# Editing an antibody Fv against glucose-inhibited division protein B

The binder covers a largely acidic surface of glucose-inhibited division protein B from Gammaproteobacteria. The site comprises strands bearing an arginine and aromatic side chains, the loops beside them and a short helical stretch. All structures and binding changes described here are predictions of a computational model, not experimental observations.

Target sequence: MRFARSLPLIAAATTWLMLSACGGEEPAAQVPLMVLASQPASHDGQMITTQGVVRYVEDPLHYWIEDEQLRRVGVEPDDMIAPHLGETVKVTGRFHYAPEEGRSLQLHQVEPLE

Starting design: VH: QVQLQESGPGLVKPSETLSLTCTVSGFSLSKRVLHWVRQAPGKGLEWLGVILPIDRKVYNTPFTSRLTISVDTSKNQFSLKLSSVTAADTAVYYCARDNDFAFEHWGQGTLVTVSS VL: EIVLTQSPDFQSVTPKEKVTITCRASQSVSRYLHWYQQKPDQSPKLLIKHATELASGIPSRFSGSGSGTDFTLTINSLEAEDAATYYCQQEKNLKFTFGQGTKLEIK

A model of the two together, with the target as the first chain:
């Protein structure tokens, strides 16, 4: 699953990964925030990798990542993302979307982007 | 109610260390983003530094060798130490809490004069 | 460092006029620019966040616009209480900077 540095993988197919339902981590498709914002229902329940700048709001406390066009995905849990506030990060996790709940990512991994 | 109050000595001698405390109420220090900002008399606002969650700190570049910012969550205190002060460090010092990197709450400020 | 340059430095204005203050960033800051009002002997007060979003409790005569490098604060019908110094602020790379300030006086 190696890819060119400048191109996100637009891969809905994880054919090799179908047999990994037990005991292993599901491989994640690389999906930019632009695609998650424009086609959120298509990615509901998927393991994805994406990137953005970590932002937050208070009352209630909520974190998200966004791009320069302010396309956003909420991120949780707070403990995984709070150390990266204001940084550009690459995140991997399970994406969820519902019309009334919006877009969110349950994080499995966060790493600073080089 | 969110409140921030600066306190410290009003007069500091040149070459000594300026120490200020911001006492907070109405929120927890451990998850908030807090800044020190100063304003020399008749001048504009100058950002000094920020503390971020998990005790992560960023200082304005000219101050990196002289400035220390810290928190004591058990005392609800956010503190500043500025070493080797000169007359150029005379200013009103503000603590501020941001929300999404806009400075939404400010203390009333405290004047520190550096003079012999 | 990102330098914010405000214009004008000073303006004497008549009540009920429209006032425009500009802030130019030396590099793009996207929409991450905020505006503050500071009256004499007071702490700054947040007016506008993220270029265009009016802060809580701020009168609707205040508005913000712009993105990238060029930003504008507008006071649509100036009131005497708006006599103050106005600052822009950016946040890129967690290195916060302020513009030099624009002082408004009311005639």
């Amino acid at each position: 699953m190696r890819f060119a540095r400048s191109l996100p993988l637009i891969a809905a197919a994880t054919t090799w990964l179908m047999l990994s339902a037990c005991g292993g981590e599901e491989p994640a498709a690389q999906v930019p925030l632009m695609v998650l914002a424009s086609q959120p229902a298509s990615h509901d329940g998927q393991m994805i990798t994406t990137q953005g700048v970590v932002r937050y709001v208070e009352d209630p406390l909520h974190y998200w990542i966004e791009d320069e066009q302010l396309r956003r995905v909420g991120v949780e849990p707070d403990d995984m993302i709070a150390p990266h506030l204001g940084e550009t990060v690459k995140v991997t996790g399970r994406f969820h979307y519902a019309p009334e709940e919006g877009r969110s990512l349950q994080l499995h991994q966060v790493e600073p982007l080089e | 109610q969110v409140q921030l109050q600066e306190s410290g000595p009003g007069l500091v001698k040149p070459s000594e260390t300026l120490s200020l405390t911001c006492t907070v109420s109405g929120f927890s220090l451990s998850k908030r983003v807090l800044h020190w900002v100063r304003q020399a008399p008749g001048k504009g606002l100058e950002w000094l530094g920020v503390i971020l969650p998990i005790d992560r700190k960023v200082y304005n570049t000219p101050f990196t060798s002289r400035l220390t910012i810290s928190v004591d969550t058990s005392k609800n205190q956010f503190s500043l130490k500025l070493s080797s002060v000169t007359a150029a460090d005379t200013a009103v010092y503000y603590c501020a809490r941001d929300n999404d990197f806009a400075f939404e709450h400010w203390g009333q400020g405290t004047l520190v004069t550096v003079s012999s | 460092e990102i330098v914010l340059t405000q214009s004008p430095d000073f303006q004497s204005v008549t009540p009920k006029e429209k006032v425009t203050i500009t802030c130019r960033a030396s590099q793009s800051v996207s929409r991450y620019l905020h505006w503050y009002q500071q009256k004499p002997d007071q702490s700054p007060k947040l007016l506008i966040k993220h270029a265009t979003e009016l802060a809580s409790g701020i009168p609707s005569r205040f508005s913000g616009s712009g993105s990238g490098t060029d930003f504008t604060l507008t006071i649509n019908s100036l009131e005497a209480e708006d006599a103050a110094t106005y600052y822009c602020q950016q946040e890129k790379n967690l290195k916060f900077t302020f513009g030099q300030g624009t002082k408004l006086e009311i005639k």

Binder residues are marked VH or VL, and unmarked residues belong to the target. Numbering runs sequentially along each chain. Each trial is compared with the reference, the best design so far, which is initially the starting design.

## Trial 1

The edits are VH aspartate 98 to asparagine and VL arginine 31 to glutamine. The aspartate hydrogen-bonds to Tyr56 through both backbone and side chain, and the arginine rests against Leu70. Predicted affinity is essentially unchanged, and neither edit is kept. The backbone bond and Leu70 contact survive, suggesting that the lost side-chain bond matters little.

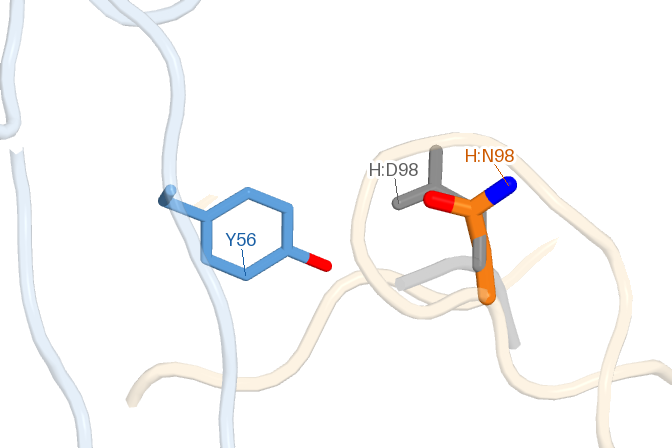
VH aspartate 98 to asparagine beside target Tyr56, with the old side chain gray, the new one orange and the target blue. Only one of the repeated predictions is pictured each time, with dashes for its possible hydrogen bonds; the description keeps to bonds found in a majority of the models.

## Trial 2

This trial changes VH arginine 32 to tyrosine and VH arginine 56 to lysine. The first arginine forms a salt bridge with Glu58, while the second pairs with Glu87 and hydrogen-bonds to the backbone of Pro83 and Leu85. Predicted affinity falls sharply. No reliable pose emerges, though disturbing two charged anchors is a plausible cause.

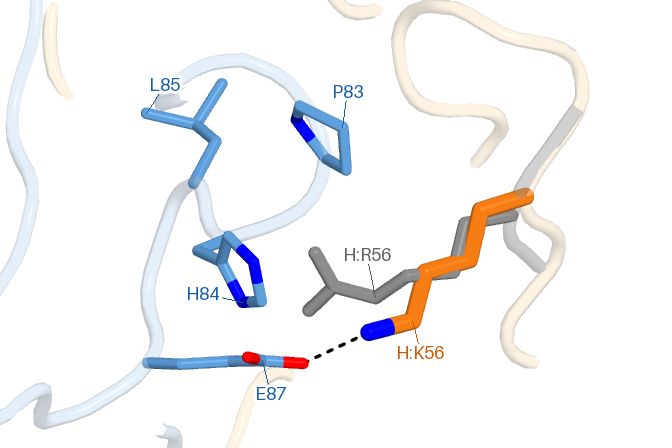
VH arginine 56 to lysine, with target Pro83, His84, Leu85 and Glu87.

## Trial 3

VH valine 33 to leucine alters a contact with Tyr56, and VH arginine 56 to leucine replaces the partner of Glu87. The variant comes out far behind in the prediction and cannot be placed with confidence. Leucine cannot supply arginine's polar bonds, although the added bulk near Tyr56 may also contribute.

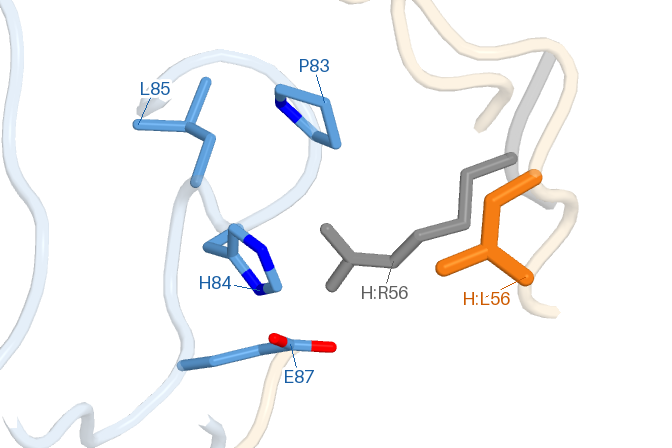
VH arginine 56 to leucine, overlaid on the reference pose near target Pro83, Leu85 and Glu87.

## Trial 4

VH aspartate 98 to isoleucine accompanies VL tyrosine 32 to phenylalanine. The aspartate bonds to Tyr56, while the tyrosine lies against Arg55, Glu66 and Leu70 and hydrogen-bonds to Glu66. The pair greatly underperforms in silico. Its pose is uncertain, and either the missing hydroxyl or the branched isoleucine could be responsible.

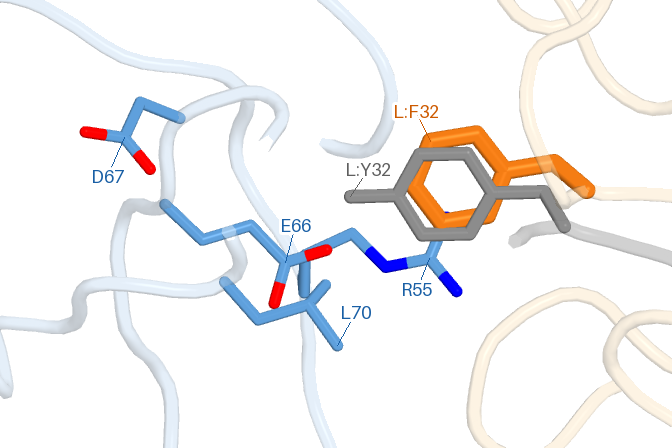
VL tyrosine 32 to phenylalanine, with target Arg55, Glu66 and Leu70.

## Trial 5

The edits are VH lysine 31 to arginine, at a contact with Leu61, and VL serine 30 to glutamate, where the serine grazes Glu68. The predicted effect is neutral, so the reference stands. The arginine still meets Leu61, and the glutamate brings a like charge near Glu68 without an evident net cost.

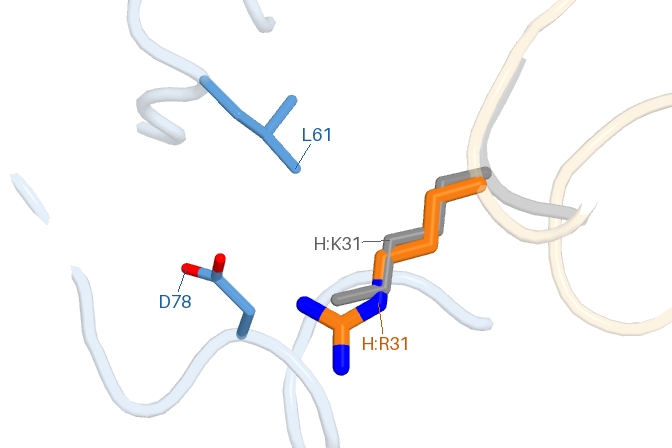
VH lysine 31 to arginine, with target Leu61 and Asp78.

## Trial 6

This trial changes VH aspartate 100 to glutamine and VL glutamate 91 to aspartate. Both original residues form salt bridges with Arg55, and VH Asp100 also touches Tyr56 and Trp64. Predicted affinity rises substantially, and both edits enter the reference.

VH Gln100 keeps a backbone bond to Arg55 and lies against Val57 and Trp64, while VL Asp91 maintains its salt bridge. VH Phe101 gains contact with Tyr56, and VL Lys92 pairs with Glu68. One acidic partner may be enough for Arg55, though this trial cannot separate the edits.

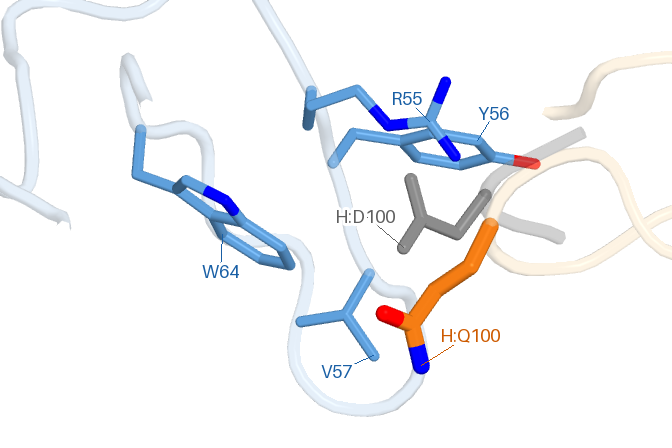
VH aspartate 100 to glutamine, with target Arg55, Tyr56, Val57 and Trp64.

## Trial 7

VH glutamine 100 to aspartate is combined with VL leucine 94 to glycine. The glutamine contacts Arg55, Val57 and Trp64, and the leucine covers Gly86. The predicted effect is strongly negative. The salt bridge to Arg55 returns, but the glycine scarcely reaches Gly86, and VH Phe101 loses its packing against Arg55 and Tyr56. Looser packing probably outweighs the restored charge pair.

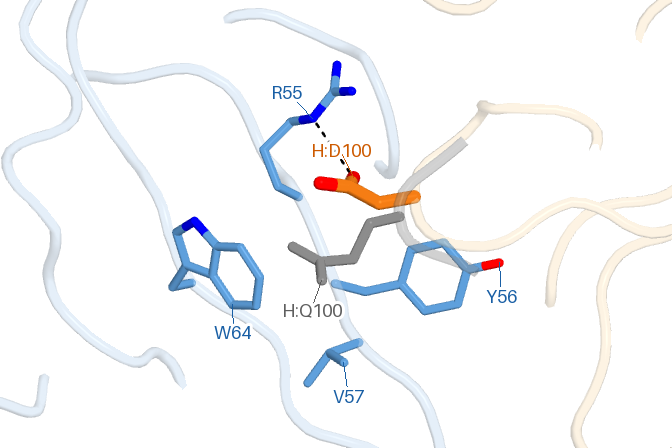
VH glutamine 100 to aspartate, with target Arg55, Tyr56, Val57 and Trp64.

## Trial 8

The edits are VH isoleucine 54 to lysine and VH aspartate 98 to alanine. The isoleucine only brushes Ala82 and Pro83, and the aspartate hydrogen-bonds to Tyr56. The variant outperforms the reference in silico and replaces it.

VH Lys54 lies along Pro83 and forms a salt bridge with Asp79. VH Ala98 retains the backbone bond to Tyr56, and the backbones of VH Gln100 and VH Phe101 now bond there too. Both the new charge pair and a better-seated CDR-H3 loop may contribute.

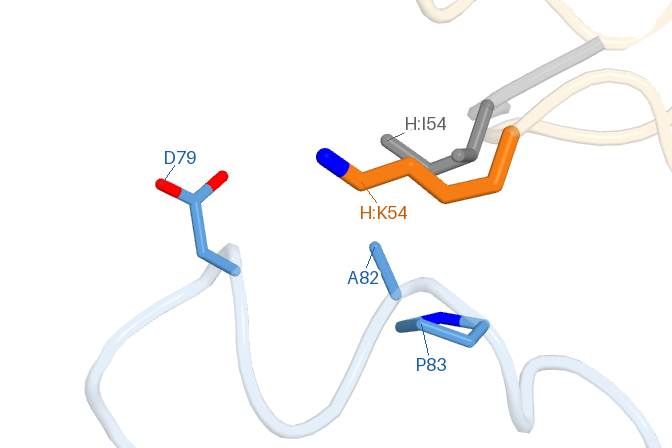
VH isoleucine 54 to lysine, with target Asp79, Ala82 and Pro83.

## Trial 9

VH glutamine 100 to asparagine shortens a side chain that touches Val57 and Trp64. The variant comes out about level in the prediction and is not kept. Asparagine adds hydrogen bonds to Arg55, but the Val57 contact and the bond from VH Phe101 to Tyr56 disappear, so gains and losses may cancel.

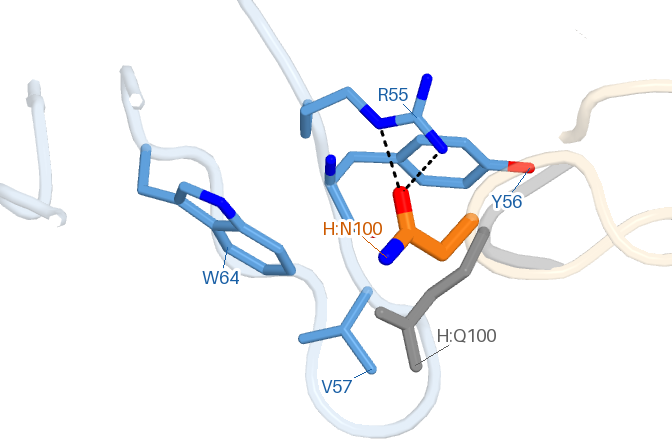
VH glutamine 100 to asparagine, with target Arg55, Tyr56, Val57 and Trp64.

## Trial 10

VH alanine 98 to tyrosine and VH glutamine 100 to methionine alter two residues whose backbones bond to Tyr56. Predicted affinity decreases steeply. There is no dependable pose to explain why, but a bulky ring in place of alanine might distort the loop.

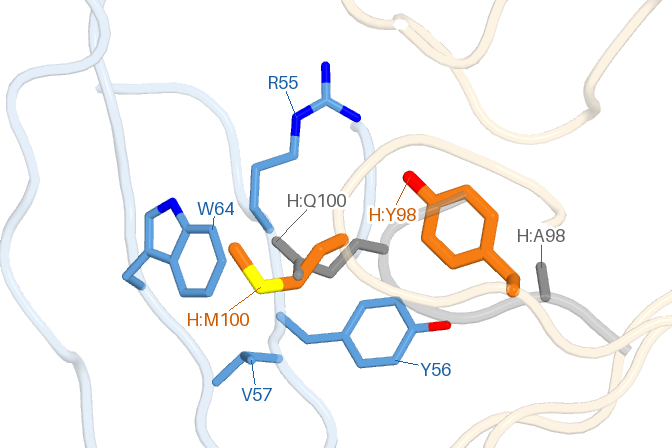
VH alanine 98 to tyrosine and VH glutamine 100 to methionine, with target Arg55, Tyr56, Val57 and Trp64.

## Trial 11

This trial changes VH arginine 97 to asparagine and VH phenylalanine 101 to isoleucine. The arginine pairs with Glu58 and Asp59, and the phenylalanine sits among Arg55, Tyr56, Leu85 and Gly86. The variant underperforms by a wide margin in silico. Its placement is unresolved, and losing the charge, the ring or both could account for the result.

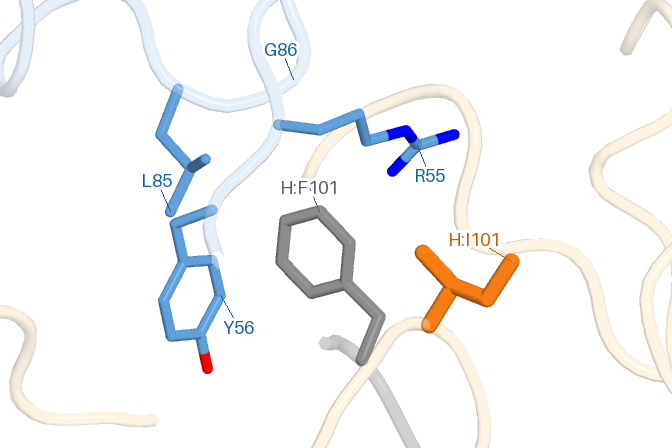
VH phenylalanine 101 to isoleucine, with target Arg55, Tyr56, Leu85 and Gly86.

## Trial 12

VH arginine 32 to lysine accompanies VL histidine 50 to tryptophan. The arginine forms salt bridges with Glu58 and Asp59, whereas the histidine only skims Arg55. Predicted affinity falls. Lysine touches Glu58 but makes neither bridge, and tryptophan remains peripheral, so the lost bridges are the likelier cause.

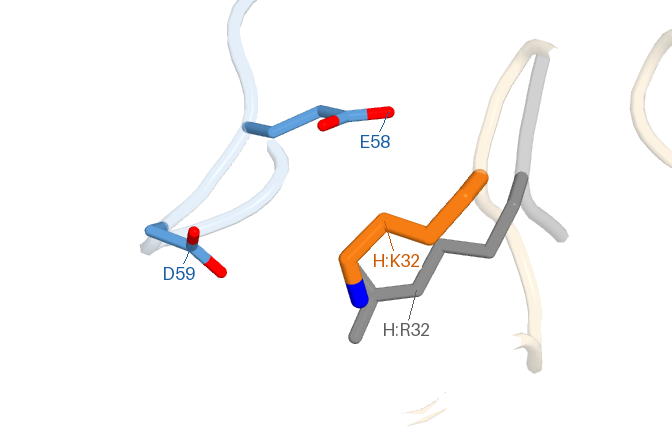
VH arginine 32 to lysine, with target Glu58 and Asp59.

## Trial 13

The edits are VH valine 33 to isoleucine and VH phenylalanine 101 to leucine. Both original residues touch Tyr56, and the phenylalanine also reaches Arg55, Leu85 and Gly86. The pair comes out behind in the prediction. Isoleucine still meets Tyr56, but leucine retains only Tyr56 and Leu85, and VH Lys54 loses its bridge to Asp79. The ring probably fills this site more completely.

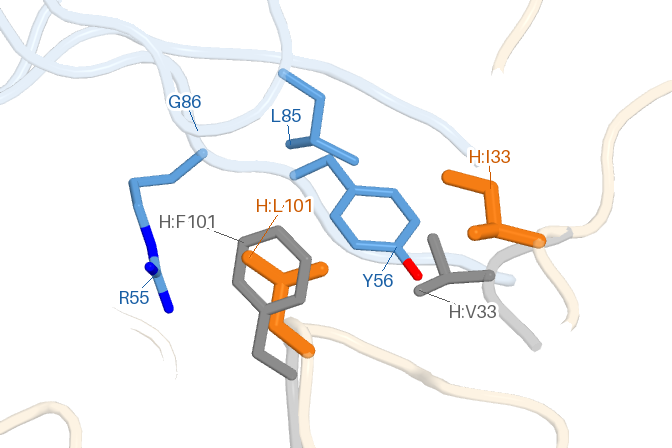
VH valine 33 to isoleucine and VH phenylalanine 101 to leucine, with target Arg55, Tyr56, Leu85 and Gly86.

## Trial 14

VH arginine 56 to glycine removes the side chain that engages Pro83, Leu85 and Glu87. Predicted affinity decreases greatly. Glycine makes no lasting contact, and neighboring binder residues lose packing against Pro83, Leu85 and Gly86. This single edit points to VH Arg56 as an anchor, consistent with trials 2 and 3.

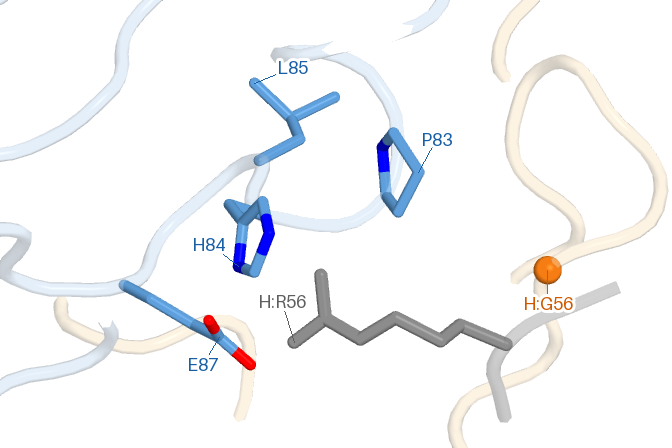
VH arginine 56 to glycine, with target Pro83, His84, Leu85 and Glu87.

## Trial 15

VH lysine 31 to glycine removes the side chain that rests on Leu61. The predicted effect is positive, and the edit joins the reference. Glycine makes only a glancing contact with Glu58, while VH Arg56 gains packing against Pro83. These contacts do not clearly explain the improvement.

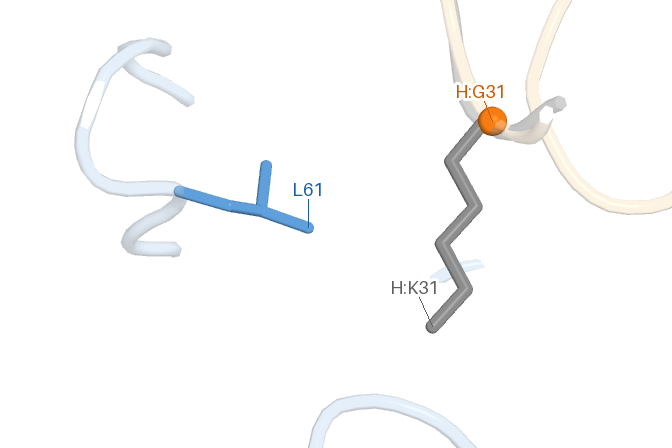
VH lysine 31 to glycine, with target Leu61.

## Trial 16

VH glutamine 100 to aspartate is now tried alone, at a residue that touches Val57 and bonds to Tyr56 through its backbone. Predicted affinity decreases, and the glutamine stays. Aspartate gains a salt bridge with Arg55 but gives up Val57, and VH Phe101 loses its backbone bond to Tyr56. Asparagine incurs the same losses in trial 9 without a net penalty, so the cost may come from burying another negative charge against an acidic surface.

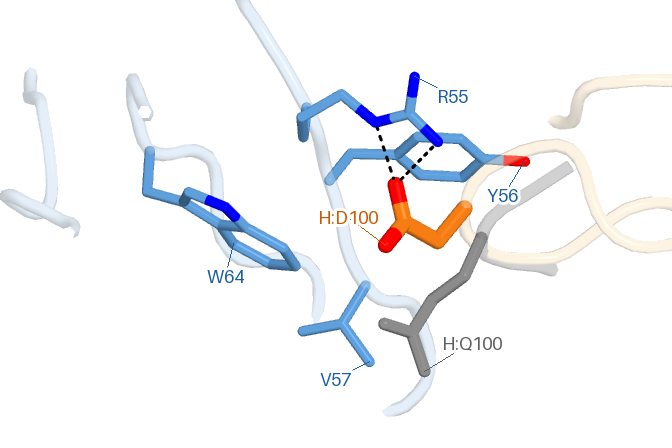
VH glutamine 100 to aspartate, with target Arg55, Tyr56, Val57 and Trp64.

## The final design and what the target favors

The best design comes from trial 15. It carries VH Gly31, VH Lys54, VH Ala98, VH Gln100 and VL Asp91, has a confidently modelled interface, and comes out far ahead of the start in the prediction.

Final design: VH: QVQLQESGPGLVKPSETLSLTCTVSGFSLSGRVLHWVRQAPGKGLEWLGVILPKDRKVYNTPFTSRLTISVDTSKNQFSLKLSSVTAADTAVYYCARANQFAFEHWGQGTLVTVSS VL: EIVLTQSPDFQSVTPKEKVTITCRASQSVSRYLHWYQQKPDQSPKLLIKHATELASGIPSRFSGSGSGTDFTLTINSLEAEDAATYYCQQDKNLKFTFGQGTKLEIK

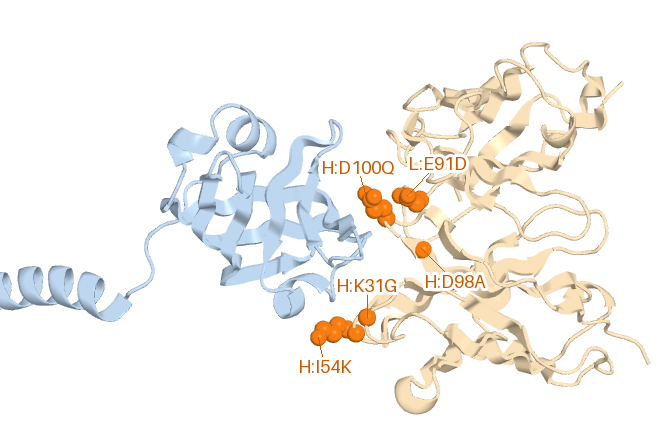
The final complex, with the target pale blue, the binder pale orange and side chains that differ from the start as orange spheres.

The predictions favor positive side chains facing the target's acids. The clearest case is VH Arg56, which holds Glu87 and the nearby backbone. Paired edits also support VH Arg32 and VH Arg97 at Glu58 and Asp59, and VH Lys54 at Asp79.

Around Arg55 and Tyr56, they favor an aromatic ring at VH 101, a neutral amide at VH 100 and a small residue at VH 98, with the loop's backbone supplying hydrogen bonds. VL Asp91 provides the countercharge to Arg55, VL Tyr32 bonds to Glu66, and VH 31 needs no side chain.

The predictions argue against removing VH Arg56 or placing aspartate at VH 100. With less certainty, they also disfavor bulk at VH 98, aliphatic replacements for VH Phe101, and lysine in place of the anchoring arginines.